Client: The target is bacterial 2-amino-4-hydroxy-6-hydroxymethyldihydropteridine pyrophosphokinase: MNLVYIGLGSNMDDRARNIRTAIEHMRNSKGLKVLRVSSFYRTEPMGYEDQDWFLNAAAEVSSSLLPLQVLDLLQSIEQKMERSTPIKWGPRNIDLDILFFGDKIVEEPDLTIPHPLVEQRRFVLEPLAELAPNGIHPIHQKTFQELLDELGTAQKVEKIQGDS

The starting minibinder is: MSAEELIEAIVEDWSEITRLSKRGGSEAEFDAVRRRIVERFKAYREIGDLVELYVRLDQYGLRFGVRALRKLNAQLERQ

Predicted complex (target, then binder):
Amino acid sequence: MNLVYIGLGSNMDDRARNIRTAIEHMRNSKGLKVLRVSSFYRTEPMGYEDQDWFLNAAAEVSSSLLPLQVLDLLQSIEQKMERSTPIKWGPRNIDLDILFFGDKIVEEPDLTIPHPLVEQRRFVLEPLAELAPNGIHPIHQKTFQELLDELGTAQKVEKIQGDS
Amino acid sequence: MSAEELIEAIVEDWSEITRLSKRGGSEAEFDAVRRRIVERFKAYREIGDLVELYVRLDQYGLRFGVRALRKLNAQLERQ
């Protein structure tokens, strides 16, 4: 069993419902056990009006599956949740990413773990550090909290206040 | 083109993807815009770091997941 951190994001329709639906799909999947889910975090892109804002969260899961099997599973969940015909490089109602898979480092054409942008994205580090402030990035050898602190607050990210 | 000009061009091209989607654009029209975006990424790679580009594009809501990054990187390496 491996401890896996999964990023969730949505920028269309009922974003919170989309994230919760994806979590339920993971809970119903063989080989994954959802342990904890972070608060939701909102970001507003520049140059867009109210419709293009994002909601993000992270999930801590226990996996008996291999990294590529988890990737395939997450991709199948994304496919199930597509509204209609997806537009390549267009908006999608849910994005699911493997952020970390234990302390593994995977560098394959099809899969990169840890997620290559995790330490650069406040909307990923905020929910991740909420769940696991003392978790270690296996390449940088820094805690998730240290990575968040080093990134700073230039990227605007708002934690949604409410019952989780 | 400068880094700023390339970013602005990518954002405009991505807006075109959205417009094509709404009016029911052809696959050829989508492919033409996507190829233009790839060329701008290649140009940015010559003057900067693609990781930095991805992070700056996040500000405009152009967020690349691992799958999209993998596909884009493969296209950049073919040329």
């Amino acid at each position: 069993m491996n401890l896996v951190y999964i990023g969730l994001g949505s920028n269309m329709d009922d974003r919170a419902r989309n994230i919760r639906t994806a979590i339920e799909h993971m809970r119903n999947s063989k080989g994954l056990k959802v342990l904890r889910v972070s608060s939701f975090y909102r970001t507003e892109p520049m140059g867009y009006e109210d419709q293009d804002w994002f909601l993000n969260a992270a999930a801590e899961v226990s996996s008996s599956l291999l990294p590529l099997q988890v990737l395939d599973l997450l991709q199948s969940i994304e496919q199930k949740m597509e509204r209609s015909t997806p537009i390549k490089w267009g908006p999608r109602n849910i994005d699911l990413d493997i952020l970390f898979f234990g302390d593994k480092i995977v560098e394959e054409p099809d899969l990169t773990i840890p997620h290559p942008l995790v330490e650069q994205r406040r909307f990923v580090l905020e929910p991740l550090a909420e769940l696991a402030p003392n978790g270690i990035h296996p390449i940088h050898q820094k805690t998730f909290q240290e990575l968040l602190d080093e990134l700073g607050t230039a990227q605007k990210v708002e934690k949604i206040q409410g019952d989780s | 083109m400068s880094a700023e000009e390339l970013i602005e061009a990518i954002v405009e091209d991505w807006s075109e993807i959205t417009r094509l989607s709404k009016r029911g654009g052809s696959e050829a029209e989508f492919d033409a815009v996507r190829r233009r975006i790839v060329e701008r990424f290649k140009a940015y790679r010559e003057i900067g770091d693609l990781v930095e580009l991805y992070v700056r594009l996040d500000q405009y809501g152009l967020r690349f997941g691992v799958r999209a990054l993998r596909k884009l990187n493969a296209q950049l390496e073919r040329q």

Consultant: All structures and outcomes here are computed predictions, with no experimental test behind them.

Client: The first mutant changes the binder by S21N and V55L. How does it fare?

Consultant: S21, in helix 1, grazes target I87, and V55, in helix 3, rests on target Q120. The mutant scores above the start and becomes the reference, the design that further changes build on. N21 sits more firmly against I87, while L55 stays on Q120. Longer side chains may close small gaps, though neither change can be credited separately.

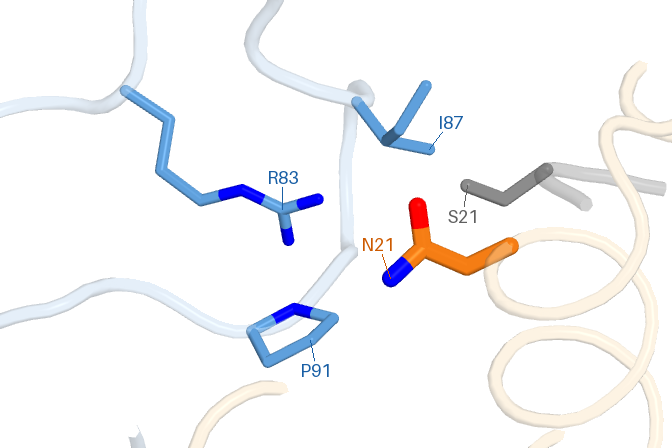
S21N beside target R83, I87 and P91, with the old side chain gray, the new one orange and target residues blue. In every panel, a dashed line is a polar contact in that particular model; a bond that most other predictions lack is treated as absent in the text.

Client: What about K22R, F64L and A68G?

Consultant: K22 forms a salt bridge with target D52. In helix 4, F64 lies against target G90 and P91, and A68 against target W89. Together the changes are expected to reduce affinity. R22 switches to target D50, L64 leaves its loop partners and hydrogen-bonds to target R121 through the backbone, and G68 has no steady contact. Looser coverage of the W89 loop is one plausible cause.

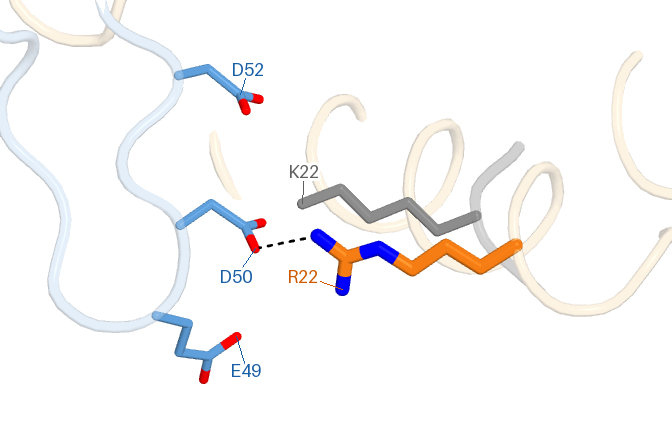
K22R with target E49, D50 and D52.

Client: And T18N alone?

Consultant: T18, in helix 1, has no steady partner on the target. This mutant is predicted to bind far more weakly. N18 only brushes target Q51, while binder R34 loses its hold on target K88 and binder F30 moves from I87 to K88. That rearrangement may be the cost, but the contacts don't show why asparagine causes it here.

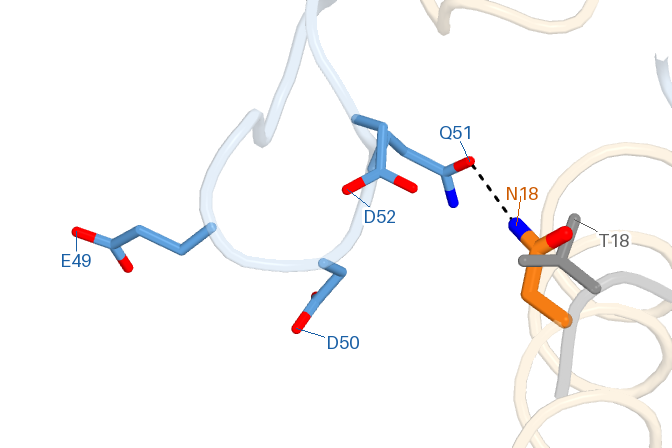
T18N near target E49, D50, Q51 and D52.

Client: What does W14F do?

Consultant: W14, in helix 1, leans on target W89. The change is expected to enhance affinity, so it joins the reference. F14 keeps that contact, and binder F64 now reaches W89 too. Binder R67 trades salt bridges with target E78 and D97 for a hydrogen bond to the target's G90 backbone. The smaller ring may let its neighbors settle around the tryptophan.

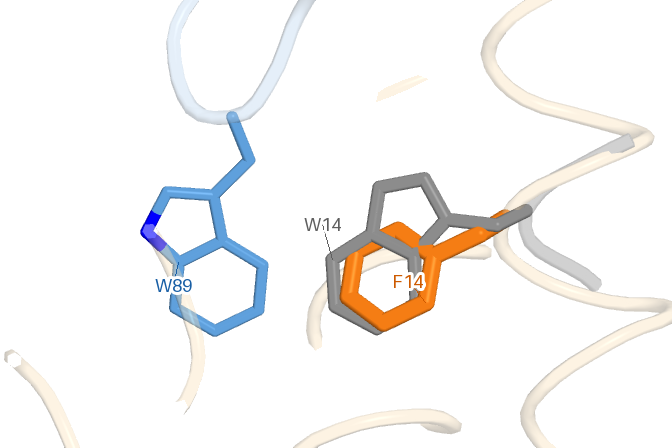
W14F next to target W89.

Client: How about L55S with R78M?

Consultant: L55 contacts target Q120, and binder R78, near the end of helix 4, pairs with target D110. The mutant scores below the reference. S55 hardly reaches Q120, and M78 lies against target P109 without the salt bridge. Lost packing, lost charge pairing or both could be responsible.

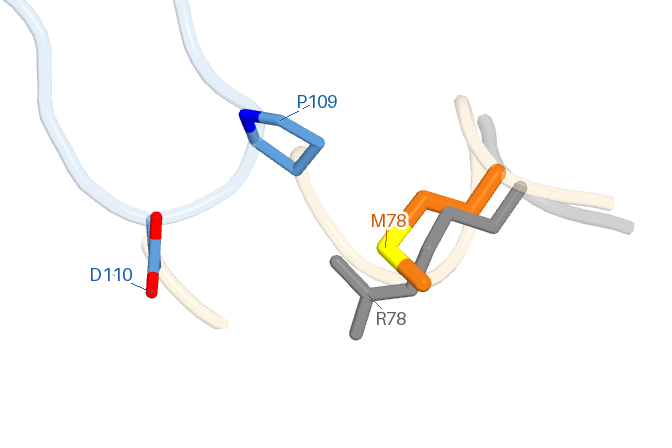
R78M with target P109 and D110.

Client: Suppose we combine R19K and R78D?

Consultant: Both binder arginines make salt bridges, R19 with target E49 and R78 with target D110. A large reduction in affinity is expected. Neither new residue finds a steady partner, and the binder shifts on the target. Lysine keeps the charge but has less reach, and aspartate is likely repelled by D110.

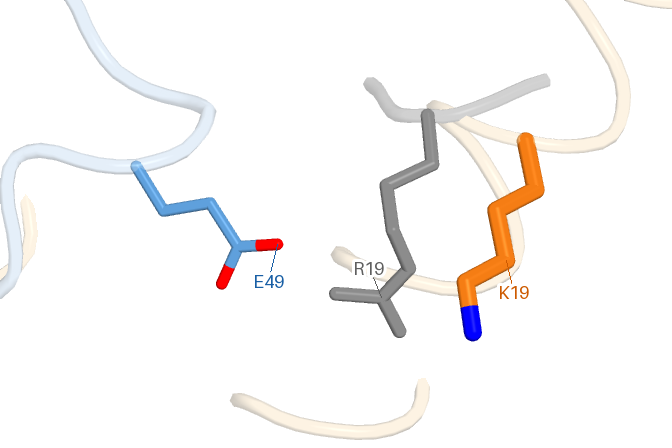
R19K beside target E49.

Client: What happens with Q59D, R63Q and R67M?

Consultant: Q59 touches target M46 and shares a backbone hydrogen bond with it. In helix 4, R63 hydrogen-bonds to target T43 and N56 and lies against target F54 and F123. R67 bonds to the target's G90 backbone and pairs with its D95, close to its positive R92. This mutant scores far below the reference. D59 preserves the M46 contacts, but Q63 keeps only the phenylalanines, and M67 touches D95 without a charge to offer. The arginines' lost polar bonds are the likeliest explanation.

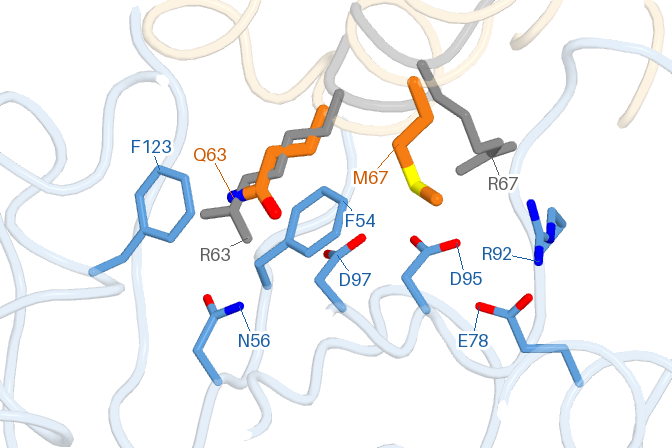
R63Q and R67M among target F54, N56, E78, R92, D95, D97 and F123.

Client: What is the prediction for I17E?

Consultant: I17, in helix 1, lightly touches target W89 and G90. The mutant is predicted to bind much more weakly. E17 makes no steady contact, the binder changes position, and its R34 loses the bond to target K88. A charge probably fits poorly at this nonpolar edge, however light the original contact.

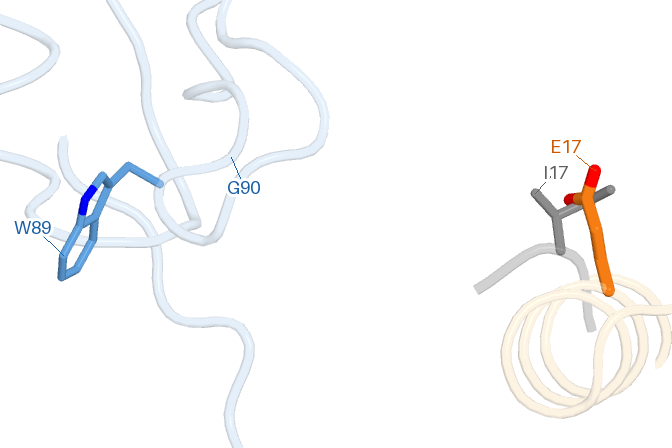
I17E near target W89 and G90.

Client: And Y54R?

Consultant: Binder Y54, in helix 3, sits against target L117. Affinity is expected to fall sharply. R54 still reaches L117, while binder F14 loses target W89. A flexible, charged chain is probably a poor substitute for a broad ring on leucine, especially with the positive target R121 nearby.

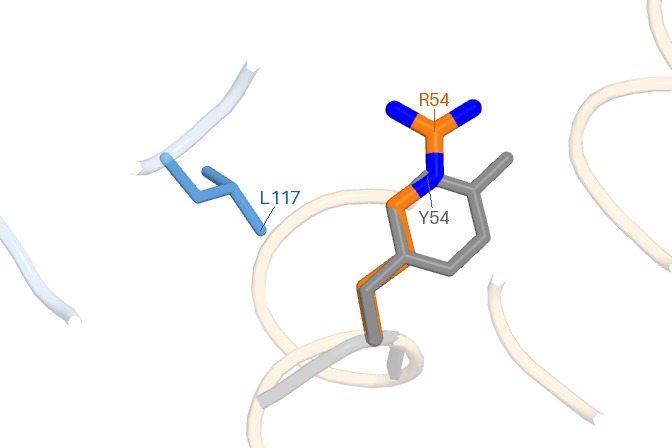
Y54R against target L117.

Client: How do T18V and F30E compare?

Consultant: In the current reference, T18 touches target Q51, and F30, in helix 2, touches target I87. The mutant scores about level, so the reference stays. Both contacts disappear, but binder N21 closes in on I87. These peripheral contacts seem dispensable or easily compensated.

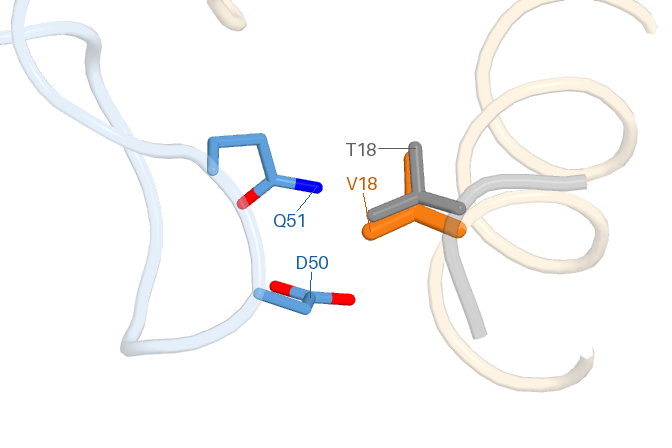
T18V near target D50 and Q51.

Client: What about R63M with R67W?

Consultant: R63 bonds to target T43 and N56 beside the two phenylalanines, and R67 to target G90 and D95. The pair is predicted to bind more weakly than the reference. M63 retains target F54 and F123, and W67 lies against target R92, but those polar bonds are gone. Bulk alone apparently cannot replace them.

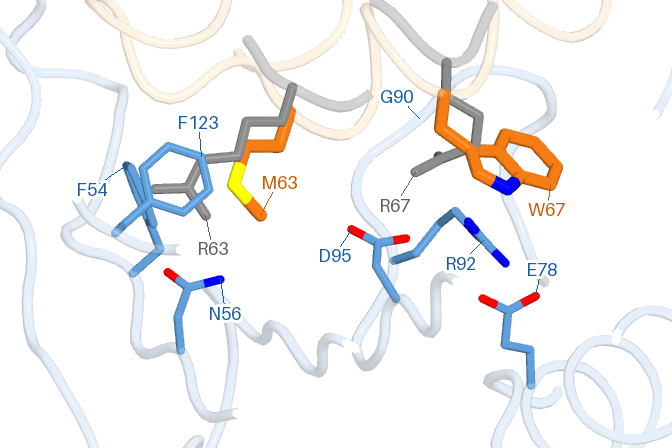
R63M and R67W with target F54, N56, E78, G90, R92, D95 and F123.

Client: And Y54M with D58S?

Consultant: Y54 covers target L117, and D58, a turn further along helix 3, forms a salt bridge with target R121. This mutant scores far below the reference. M54 only skims L117 and R121, and S58 only skims R121 and F123. The helix loses a ring contact and a charge pair together, and either could account for the drop.

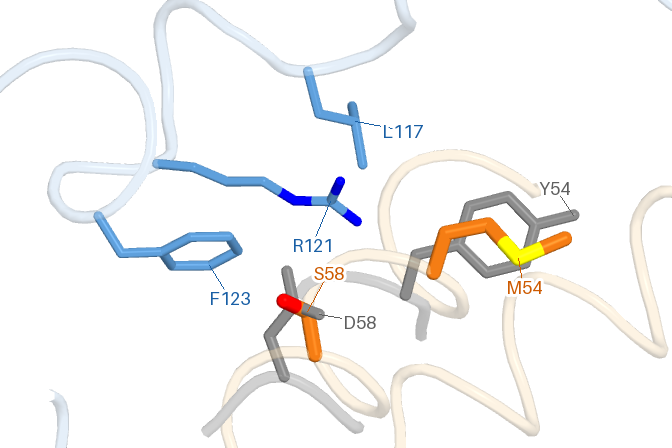
D58S and Y54M facing target L117, R121 and F123.

Client: What do F14S and Y54T give?

Consultant: F14 rests on target W89 and Y54 on target L117. Much weaker binding is predicted. S14 scarcely meets W89, and although T54 still contacts L117, the binder shifts and loses hydrogen bonds to target D50 and K88. Small polar side chains probably offer too little surface to hold it in place.

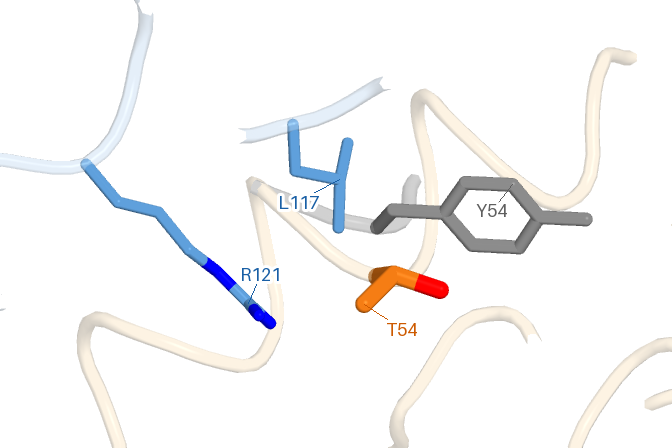
Y54T with target L117 and R121.

Client: How about R34K, R67K and A68Y?

Consultant: R34, in helix 2, hydrogen-bonds to the target's K88 backbone and lies along K88 and W89. R67 bonds to target G90 and D95, and A68 touches W89. Predicted affinity is essentially unchanged, and the changes are not kept. K34 retains only W89, K67 preserves the D95 salt bridge, and Y68 stays on W89. Keeping the charge at 67 may help, and new contacts from binder I17 and N21 to W89 may offset the losses.

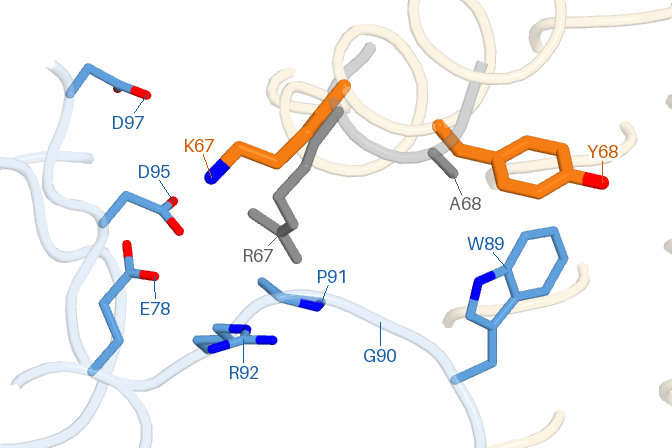
R67K and A68Y with target E78, W89, G90, P91, R92, D95 and D97.

Client: What if T18N, N21S and Y60H come together?

Consultant: T18 contacts target Q51, N21 grazes target I87 and P91, and Y60, in helix 3, lies on target M46 and G47. The mutant is predicted to bind more tightly and becomes the reference. The restored S21 settles on P91, while N18 and H60 make only light contacts around target Q51. Binder R67 regains salt bridges with target E78 and D97, which may contribute. No single change is isolated, but T18N scores far lower alone on an earlier reference, so its effect seems to depend on the surrounding residues.

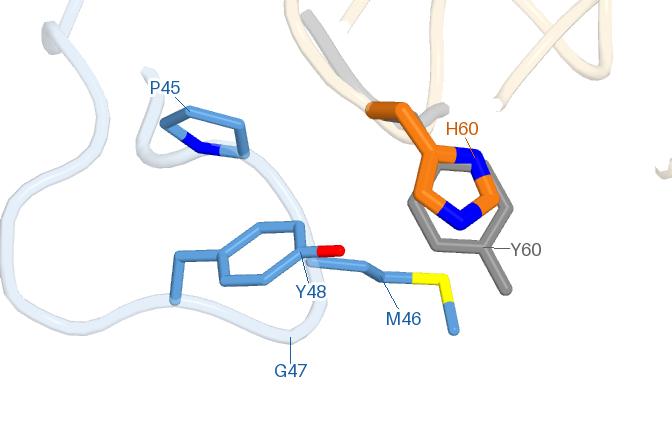
Y60H beside target P45, M46, G47 and Y48.

Client: What does S26T do?

Consultant: S26 is in a binder loop with no steady target contact. The mutant scores much the same and is not kept. T26 also stays clear of the target. Binder R67 loses its bridges to target E78 and D97, which cautions against giving those bridges much credit.

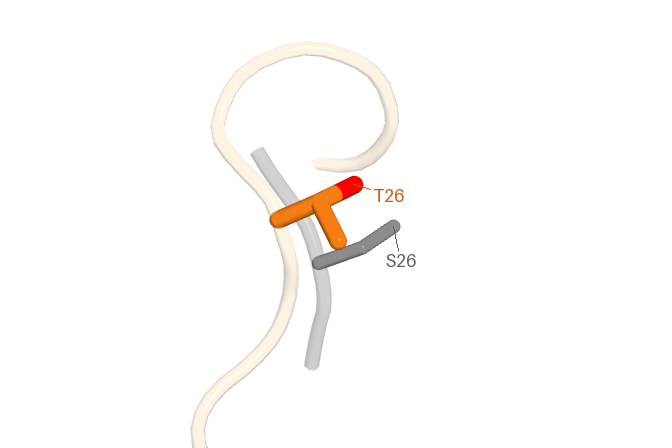
S26T, with no target residue close enough to draw.

Client: And F64N with K71E?

Consultant: F64 lies against target W89, G90 and P91, while K71, also in helix 4, has no steady partner. No real change in affinity is expected, and the reference stands. N64 keeps G90 and P91 and hydrogen-bonds to the W89 backbone, while E71 brushes W89. Unlike the earlier leucine, asparagine stays on this loop, so a polar bond may stand in for the ring.

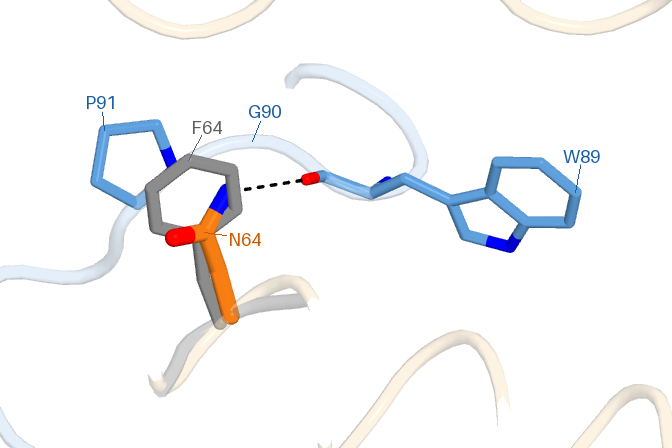
F64N with target W89, G90 and P91.

Client: What about D58S with A68G?

Consultant: D58 pairs with target R121, and A68 touches target W89. The mutant scores far below the reference. S58 and G68 keep only faint contacts, and binder Y54 leaves target L117. The missing salt bridge probably loosens helix 3, and glycine may destabilize helix 4. Each change appears only in lower-scoring mutants, though never alone.

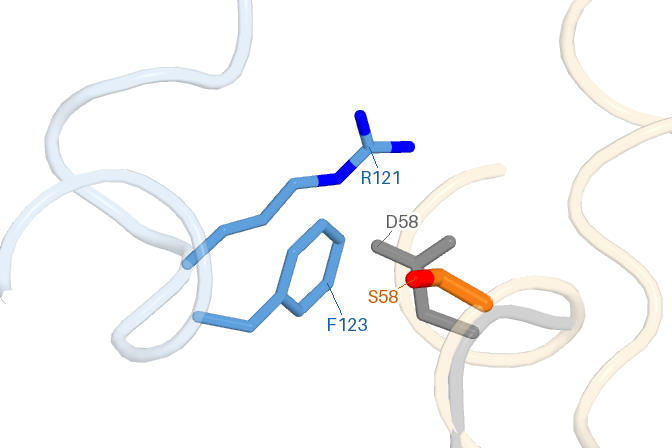
D58S near target R121 and F123.

Client: Which design comes out best overall?

Consultant: The last reference, which carries W14F, T18N, V55L and Y60H, with position 21 back to serine. It scores far above the start and has a confidently predicted interface: MSAEELIEAIVEDFSEINRLSKRGGSEAEFDAVRRRIVERFKAYREIGDLVELYLRLDQHGLRFGVRALRKLNAQLERQ

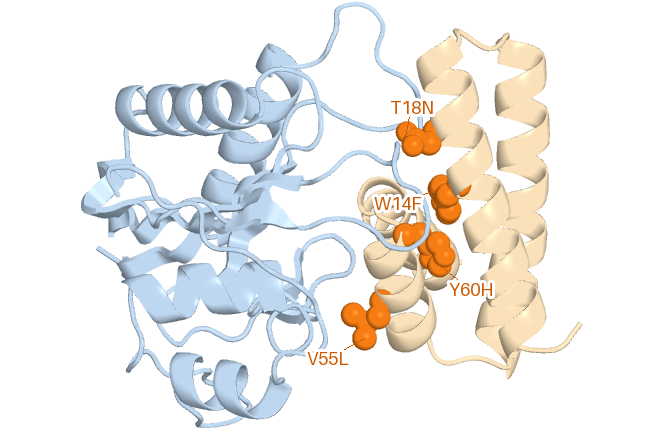
The final complex, with the target pale blue, the binder pale orange and side chains that differ from the start as orange spheres.

Client: So what does this target want from a binder?

Consultant: The predictions favor close coverage of the target's W89 loop by binder residues 34, 37, 38, 64 and 68, with phenylalanine preferred to tryptophan at 14 and isoleucine to glutamate at 17. On helix 3, they favor tyrosine at 54 against target L117, leucine at 55 against Q120 and aspartate at 58 opposite R121. On helix 4, they favor arginine at 63 for target T43, N56, F54 and F123, a positive side chain at 67 for D95, and arginine at 78 for D110.

Binder positions 26, 30 and 71 look more tolerant, and 64 accepts an asparagine that bonds to the loop. The predictions argue against a charge at 17 or 54, glycine at 68, and removing the charges at 58, 63, 67 or 78, though much of that evidence comes from combined changes.